# Reshaping a nanobody against an acidic helix and loop

The nanobody covered a compact surface on the leukocyte cysteine proteinase inhibitor 1-like protein of *Ptychodera flava*: a largely acidic stretch of helix and the more hydrophobic loop that follows it. All structures and binding effects here were computed, not measured, and may be mistaken.

Target sequence: MDTDLQDGVLGGWTKPQPPTPEVQEMLTSLKEAIEDKAGIFFDTFEVKTYSTQVASGTNYRIKVHVGDDMYIHVRLFENQKGKINLRSVKINKTDDDMF

Starting nanobody: QVQLVESGGGLVQAGGSLRLSCAVSGRTLGRYAIGWFRQAPGKEREFVAGIRWSSGTTYVADSAKGRFTISRDNAKNSVYLQMDSLKPEDTALYYCAAGSRPRLLKGGNPDDADYWGQGTQVTVSS

Co-folded model of the target and the binder:
């Protein structure tokens, strides 16, 4: 169980979960912002797995398939009002890379 | 790989209109933006307008806002530049370009283009 101290509330990360339509839709709504941060356009843009962590809102770690054998790792924070902040994008990942 | 072929250039009087076409071929076009650039004699290539292939989001340079419109036809794999209210200053060789970096559209830098067409001449007479 992973922990994160940044929000002052200690919670573990969930086990990796399969994609849901809701998480995919949330990720897709951020596609342009994610591409801007990554510096490259993605054709394929499909959630592979994700984890969440309870904090002052919800932290997300998302593994995204972006084409061929390439994946990216995206971190988001959703506050209690439902506003979503893009925290990081890590490129050049494989399916086996841990987020 | 992307291939680009421009057409539709020509001679037009000031105040007139012209529609440029860029026929786009290649795989995985969703990984690209398509941009129109132009180059007048003695000047550097400059961004005119562009479109993200996957979303259809468009960008238009300040010099062209209100006069030029960029659009895409998915059935024909083509991008169009509708140019209205043309001025002699619009005289240039117009190029279609494709790039896999969002910076192609946001910074408008020709160096971010991966592929270029051969260009089509637009001449606006006074």
């Amino acid at each position: 169980m992973d922990t994160d101290l940044q929000d002052g509330v200690l919670g573990g990360w969930t086990k990796p979960q399969p994609p849901t339509p809701e998480v995919q839709e949330m990720l897709t709504s951020l596609k342009e912002a994610i591409e801007d941060k990554a510096g490259i356009f993605f054709d394929t843009f499909e959630v592979k797995t994700y984890s969440t962590q309870v904090a002052s809102g919800t932290n997300y770690r998302i593994k995204v398939h972006v084409g061929d054998d390439m994946y990216i790792h995206v971190r988001l924070f959703e506050n209690q009002k439902g506003k979503i902040n893009l925290r990081s994008v890590k490129i050049n990942k494989t399916d086996d890379d841990m987020f | 790989q992307v291939q680009l072929v421009e057409s539709g250039g020509g001679l037009v009087q000031a105040g007139g209109s012209l529609r440029l076409s860029c026929a786009v071929s290649g795989r995985t076009l969703g990984r690209y933006a398509i941009g129109w650039f132009r180059q007048a004699p003695g000047k550097e290539r400059e961004f005119v307008a562009g479109i993200r292939w996957s979303s259809g989001t468009t960008y238009v340079a300040d010099s062209a806002k209100g006069r030029f419109t960029i659009s895409r036809d998915n059935a024909k794999n083509s991008v169009y530049l509708q140019m209205d209210s043309l001025k002699p200053e619009d005289t240039a060789l117009y190029y279609c370009a494709a790039g896999s970096r969002p910076r192609l559209l946001k910074g408008g830098n020709p160096d971010d283009a991966d592929y270029w067409g051969q260009g089509t001449q637009v001449t606006v007479s006074s």

Residues are numbered sequentially along each chain, not by an antibody scheme. The target's helix presented Lys31, Glu32, Glu35 and Asp36, and its loop presented Gly39, Ile40, Phe41, Phe42 and Asp43. The nanobody met this surface with its three binding loops, CDR1, CDR2 and CDR3. Each mutant was made from, and compared with, the working design, meaning the best nanobody up to that point.

## 1. Arg31Lys and Arg52Tyr

Arg31Lys in CDR1 with Arg52Tyr in CDR2 was inferior by the score. The binder's Arg31 had rested against target Asp43, while Arg52 had formed salt bridges with target Glu32, Glu35 and Asp36 and leaned on Phe41. The mutant could not be placed reliably. Losing a positive charge beside the acidic helix was a likely cause, though the changes were not separated.

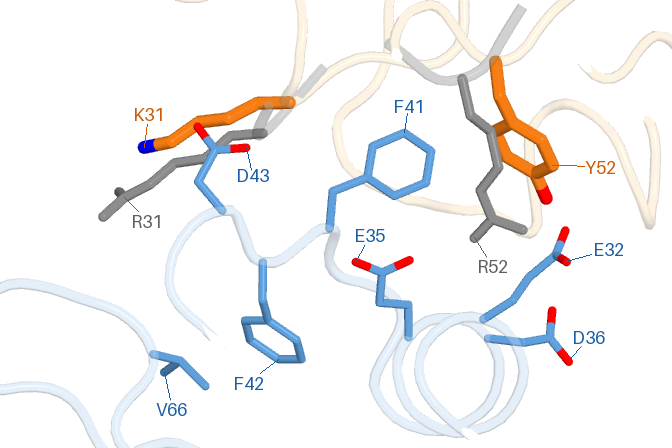
Arg52Tyr and Arg31Lys, with old side chains in gray, new ones in orange and target residues, including Glu32, Glu35, Asp36, Phe41 and Asp43, in blue. In every panel, a dashed line is a polar contact in that particular model; the description keeps to bonds found in a majority of the models.

## 2. Tyr32Pro

With Tyr32Pro in CDR1, the modelled interface deteriorated. The tyrosine had only grazed target Phe41, yet the mutant had no dependable binding geometry. Proline restricts the backbone and lacks an amide hydrogen, so it may have distorted CDR1.

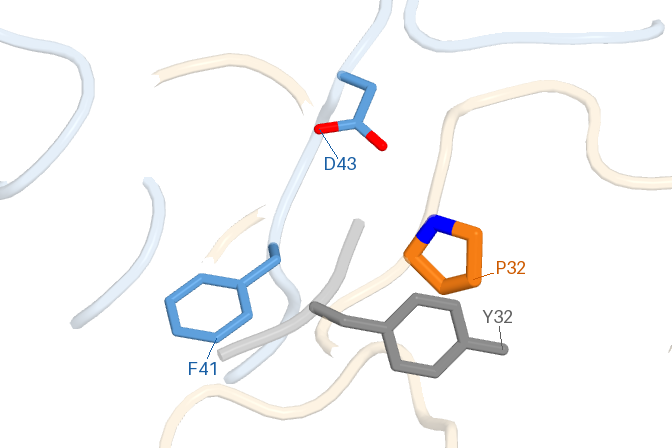
Tyr32Pro with target Phe41 and Asp43.

## 3. Ser55Arg

The CDR2 change Ser55Arg proved inferior by the score. Serine had donated a hydrogen bond to target Glu32, and the mutant's contacts were uncertain. Arginine complements glutamate in charge, but its long side chain may have fitted poorly where a short hydroxyl had reached.

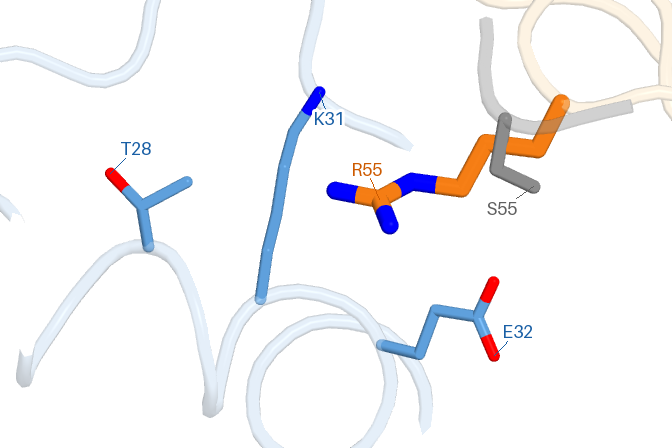
Ser55Arg with target Thr28, Lys31 and Glu32.

## 4. Gly30Lys and Pro102Tyr

When Gly30Lys in CDR1 accompanied Pro102Tyr in CDR3, the modelled interface deteriorated. Gly30 had brushed target Phe42 and Asp43, while Pro102 had nestled against target Glu35, Asp36, Gly39, Ile40 and Phe41. No trustworthy complex emerged. Tyrosine may have been too large for this junction of helix and loop, although the lysine could also have been responsible.

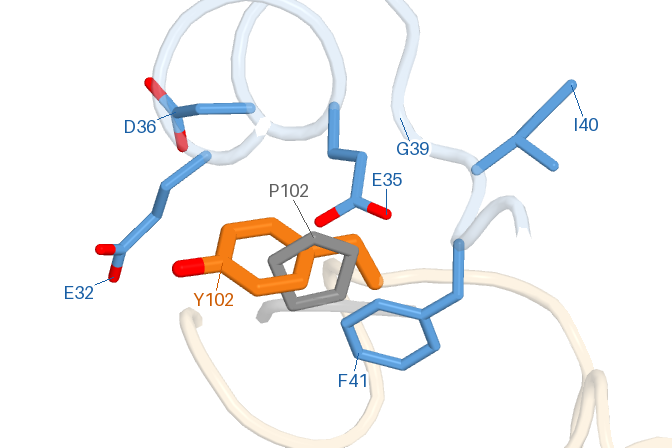
Pro102Tyr with target Glu35, Asp36, Gly39, Ile40 and Phe41.

## 5. Arg52Trp

Arg52Trp, made alone in CDR2, was inferior by the score. The mutant's position on the target was unresolved. Tryptophan could in principle pack against target Phe41 as arginine had, but it cannot form salt bridges with Glu32, Glu35 and Asp36. This suggested that the site called for charge more than aromatic surface.

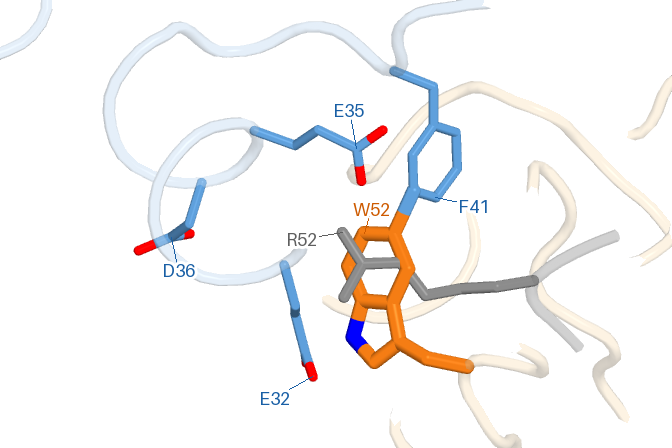
Arg52Trp with target Glu32, Glu35, Asp36 and Phe41.

## 6. Asn109Asp

Asn109Asp in CDR3 was superior by the score and entered the working design. Neither residue made steady contact with the target, and the binder's Arg52 lost its salt bridge to target Glu32 in this model. The contacts did not explain the gain.

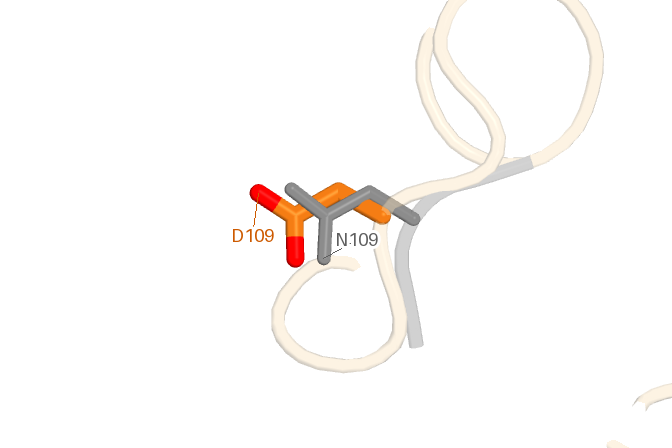
Asn109Asp, with no target residue close enough to draw.

## 7. Leu105Ile

The modelled interface deteriorated with Leu105Ile in CDR3. Leucine had made no consistent contact with the target, and the mutant could not be positioned with confidence, so the contacts offered no explanation. Isoleucine branches closer to the backbone, which might have altered the shape of CDR3.

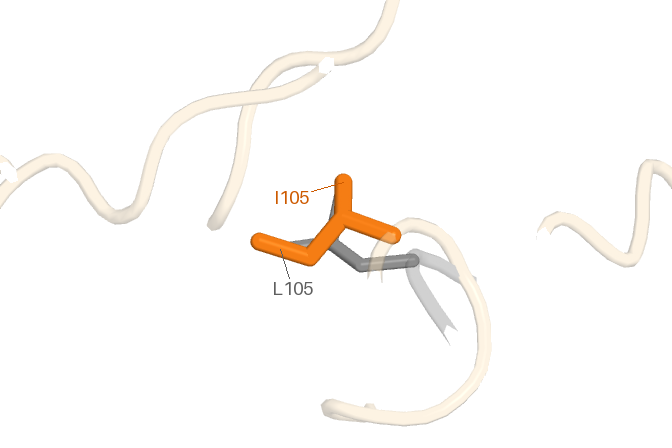
Leu105Ile, with no target residue in drawing range.

## 8. Pro102Val

With Pro102Val in CDR3, the modelled interface improved, and the change was carried forward. Valine kept proline's packing against target Gly39, Ile40 and Phe41, gave up that against Glu35 and Asp36, and added a backbone-to-backbone hydrogen bond with Gly39. Unlike proline, valine has an amide hydrogen to donate, a plausible source of the gain.

Elsewhere in the binder, the Gly30 backbone gained a hydrogen bond to target Asp43, Thr57 settled against target Glu32, and Lys106 stopped packing against target Asp36.

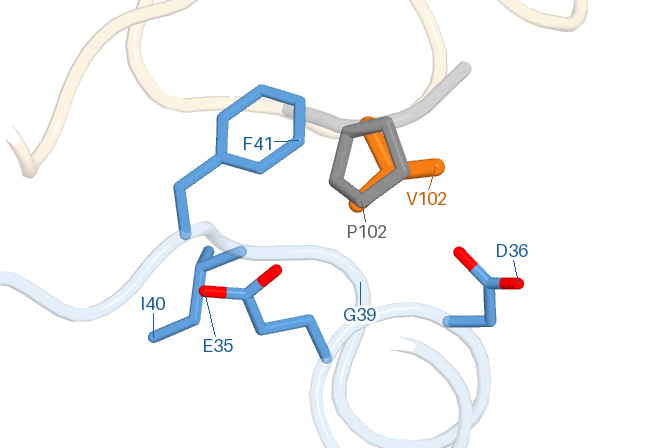
Pro102Val with target Glu35, Asp36, Gly39, Ile40 and Phe41.

## 9. Thr28Asn and Ser100Val

Thr28Asn in CDR1 plus Ser100Val in CDR3 was far inferior by the score. Position 28 lost its faint contact with target Asp43, while position 100 kept its backbone hydrogen bond with target Phe41.

The larger differences lay elsewhere. The binder's Gly30 lost its bond to Asp43, and Arg52 lost its packing against target Glu32 and its salt bridge with Asp36, ending up near the target's similarly charged Lys31. The nanobody appeared to have shifted, but neither change could be singled out.

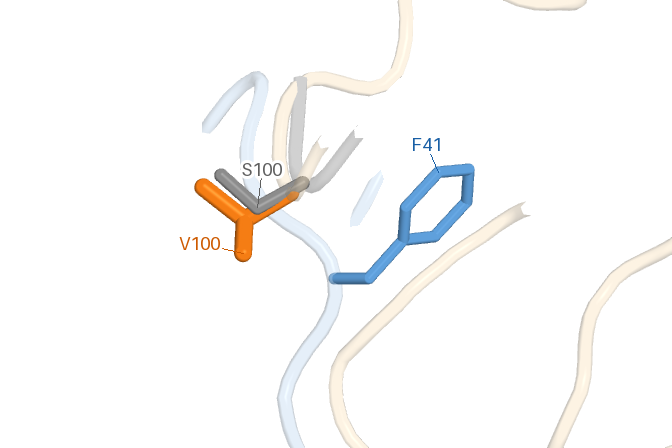
Ser100Val with target Phe41.

## 10. Arg101Tyr

Arg101Tyr in CDR3 made the modelled interface deteriorate sharply. Arginine had only skimmed target Gly39, Ile40 and Phe41, and the mutant found no convincing placement. Such light contacts did not account for the loss, although the positive charge may have suited the acidic surface from a distance.

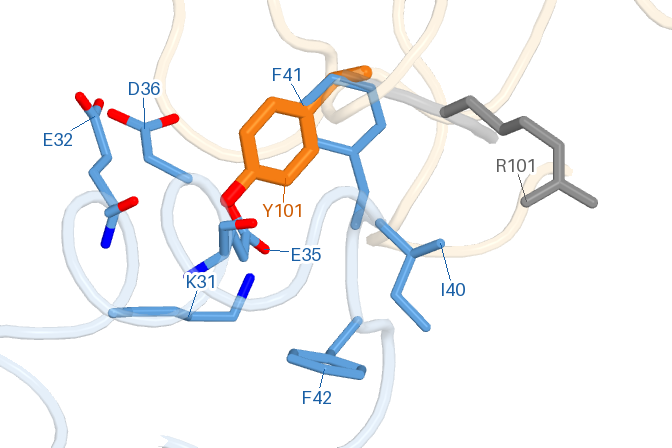
Arg101Tyr laid onto the earlier design's pose, with target residues including Glu35, Asp36, Ile40 and Phe41.

## 11. Leu104Phe and Leu105Ile

The CDR3 pair Leu104Phe and Leu105Ile was superior by the score, and both joined the working design. Position 104 had no stable target contact before or after. Leu105 had by now come to lie against target Phe41, which isoleucine touched only lightly, while the binder's Val102 gained packing against target Asp36.

A small rearrangement of CDR3 may have helped. Leu105Ile alone had been inferior, but in a design that still held Pro102, so the gain could not be assigned to the phenylalanine.

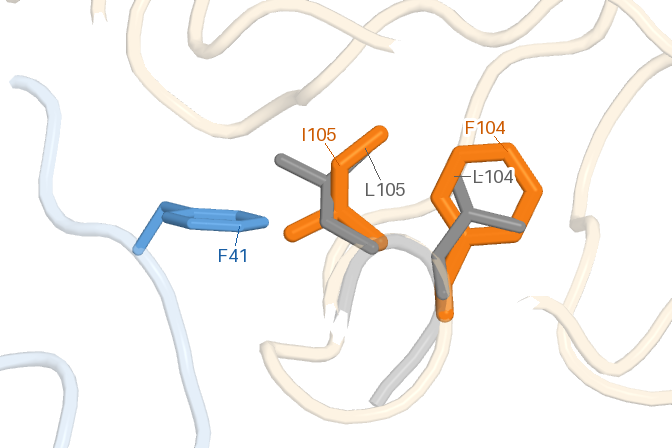
Leu104Phe and Leu105Ile with target Phe41.

## 12. Gly99Leu

By the score, Gly99Leu in CDR3 was far inferior. Glycine had made marginal contact with target Phe41, and the mutant yielded no reliable complex. Glycine fits tight spaces and permits unusual backbone angles, and either property may have been needed at the base of CDR3.

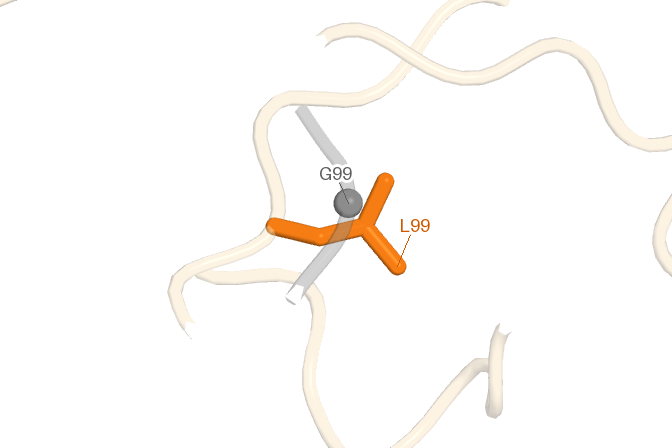
Gly99Leu, with no target residue near enough to show.

## 13. Leu29Val and Ser55Asp

The modelled interface deteriorated greatly with Leu29Val in CDR1 and Ser55Asp in CDR2. Leu29 had just reached target Asp43, and Ser55 by now only brushed target Glu32. The mutant's binding geometry was uncertain. Aspartate would bring a negative charge toward the acidic helix, making repulsion a reasonable suspect.

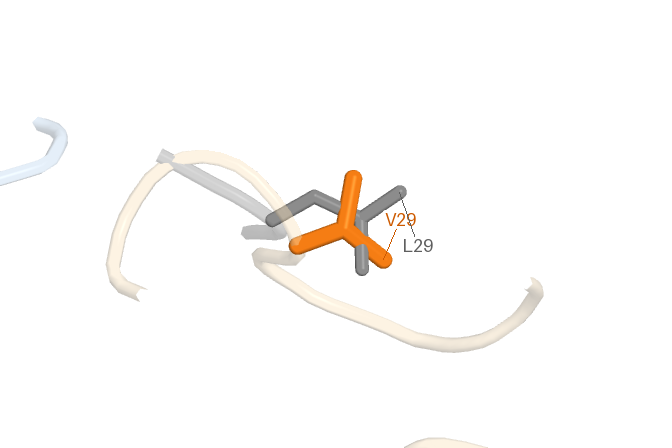
Leu29Val laid onto the earlier design's pose, with no target residue close enough to draw.

## 14. Leu29Val

Leu29Val alone left the score about level and was not retained. Valine grazed target Asp43 as leucine had, although the binder's Thr28 lost its packing against that aspartate and Gly30 lost its hydrogen bond to it. This pointed to Ser55Asp, alone or in combination, as the source of the previous mutant's large loss.

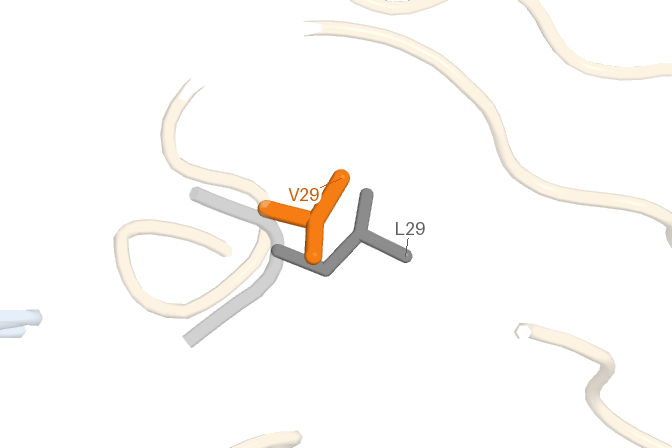
Leu29Val, with no target residue in drawing range.

## 15. Ser55Arg

Ser55Arg, made this time in the updated working design, was inferior by the score. Arginine packed against target Glu32, which serine had scarcely reached, but the binder's Thr57 lost its own packing there. The longer side chain seemed to displace a neighbor's contact without gaining a salt bridge.

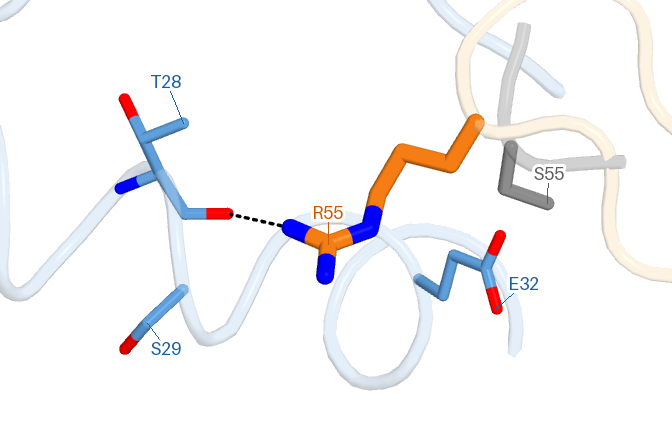
Ser55Arg with target Thr28, Ser29 and Glu32.

## 16. Val102Ser

With Val102Ser in CDR3, the modelled interface deteriorated severely. Valine had fitted against target Asp36, Gly39, Ile40 and Phe41, whereas the mutant had no credible placement. Serine has the backbone groups needed for the same hydrogen bond to Gly39, so valine's nonpolar bulk probably mattered as well.

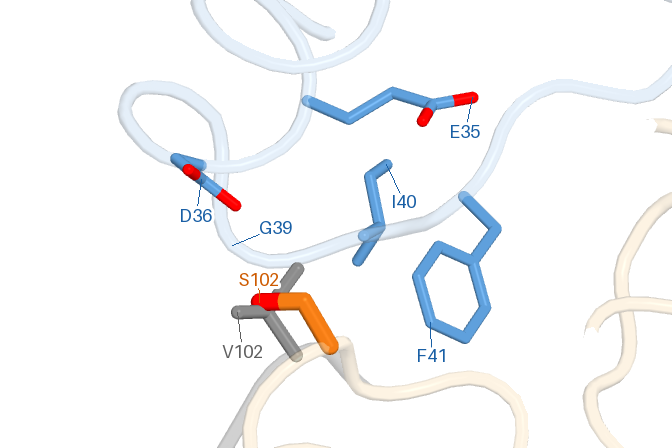
Val102Ser with target Glu35, Asp36, Gly39, Ile40 and Phe41.

## The final design and what the target wants

The best design was mutant 11, carrying Pro102Val, Leu104Phe, Leu105Ile and Asn109Asp. It was far superior to the start by the score, and its interface was predicted with moderate confidence.

Final nanobody: QVQLVESGGGLVQAGGSLRLSCAVSGRTLGRYAIGWFRQAPGKEREFVAGIRWSSGTTYVADSAKGRFTISRDNAKNSVYLQMDSLKPEDTALYYCAAGSRVRFIKGGDPDDADYWGQGTQVTVSS

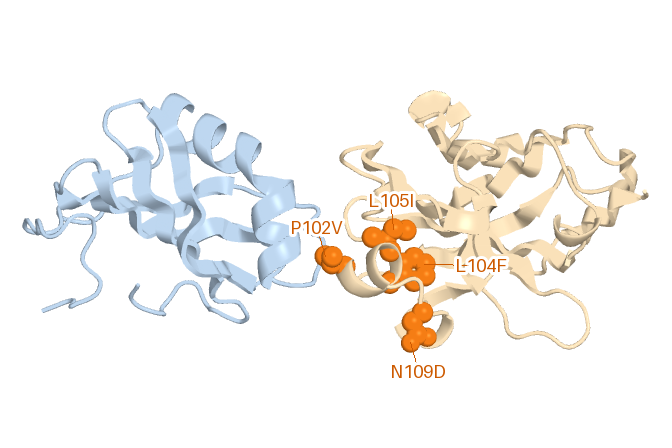
The whole final complex, with the target in pale blue, the binder in pale orange and side chains that differ from the start as orange spheres.

Against the target's helix, the predictions favored well-placed positive charge and small polar side chains. In the final model, the binder's Arg52 formed salt bridges with target Glu32, Glu35 and Asp36, and Lys106 paired with Asp36. The binder's Ser54 and Thr57 formed hydrogen bonds with target Lys31 and Glu32, respectively.

Against the target's loop, they favored backbone pairing and compact nonpolar packing. The binder's Ser100 and Val102 bonded to the backbone of target Phe41 and Gly39, and valine suited position 102 better than proline or serine. The binder's Ala33 lay against Phe41, while its Thr28, Gly30 and Arg31 met target Asp43.

The predictions disfavored aromatic replacements for the binder's Arg52 or Arg101, proline at 32, leucine in place of Gly99, and arginine or probably aspartate in place of Ser55. Several of these positions had little contact with the target, so a light contact was no assurance that a residue could be freely replaced.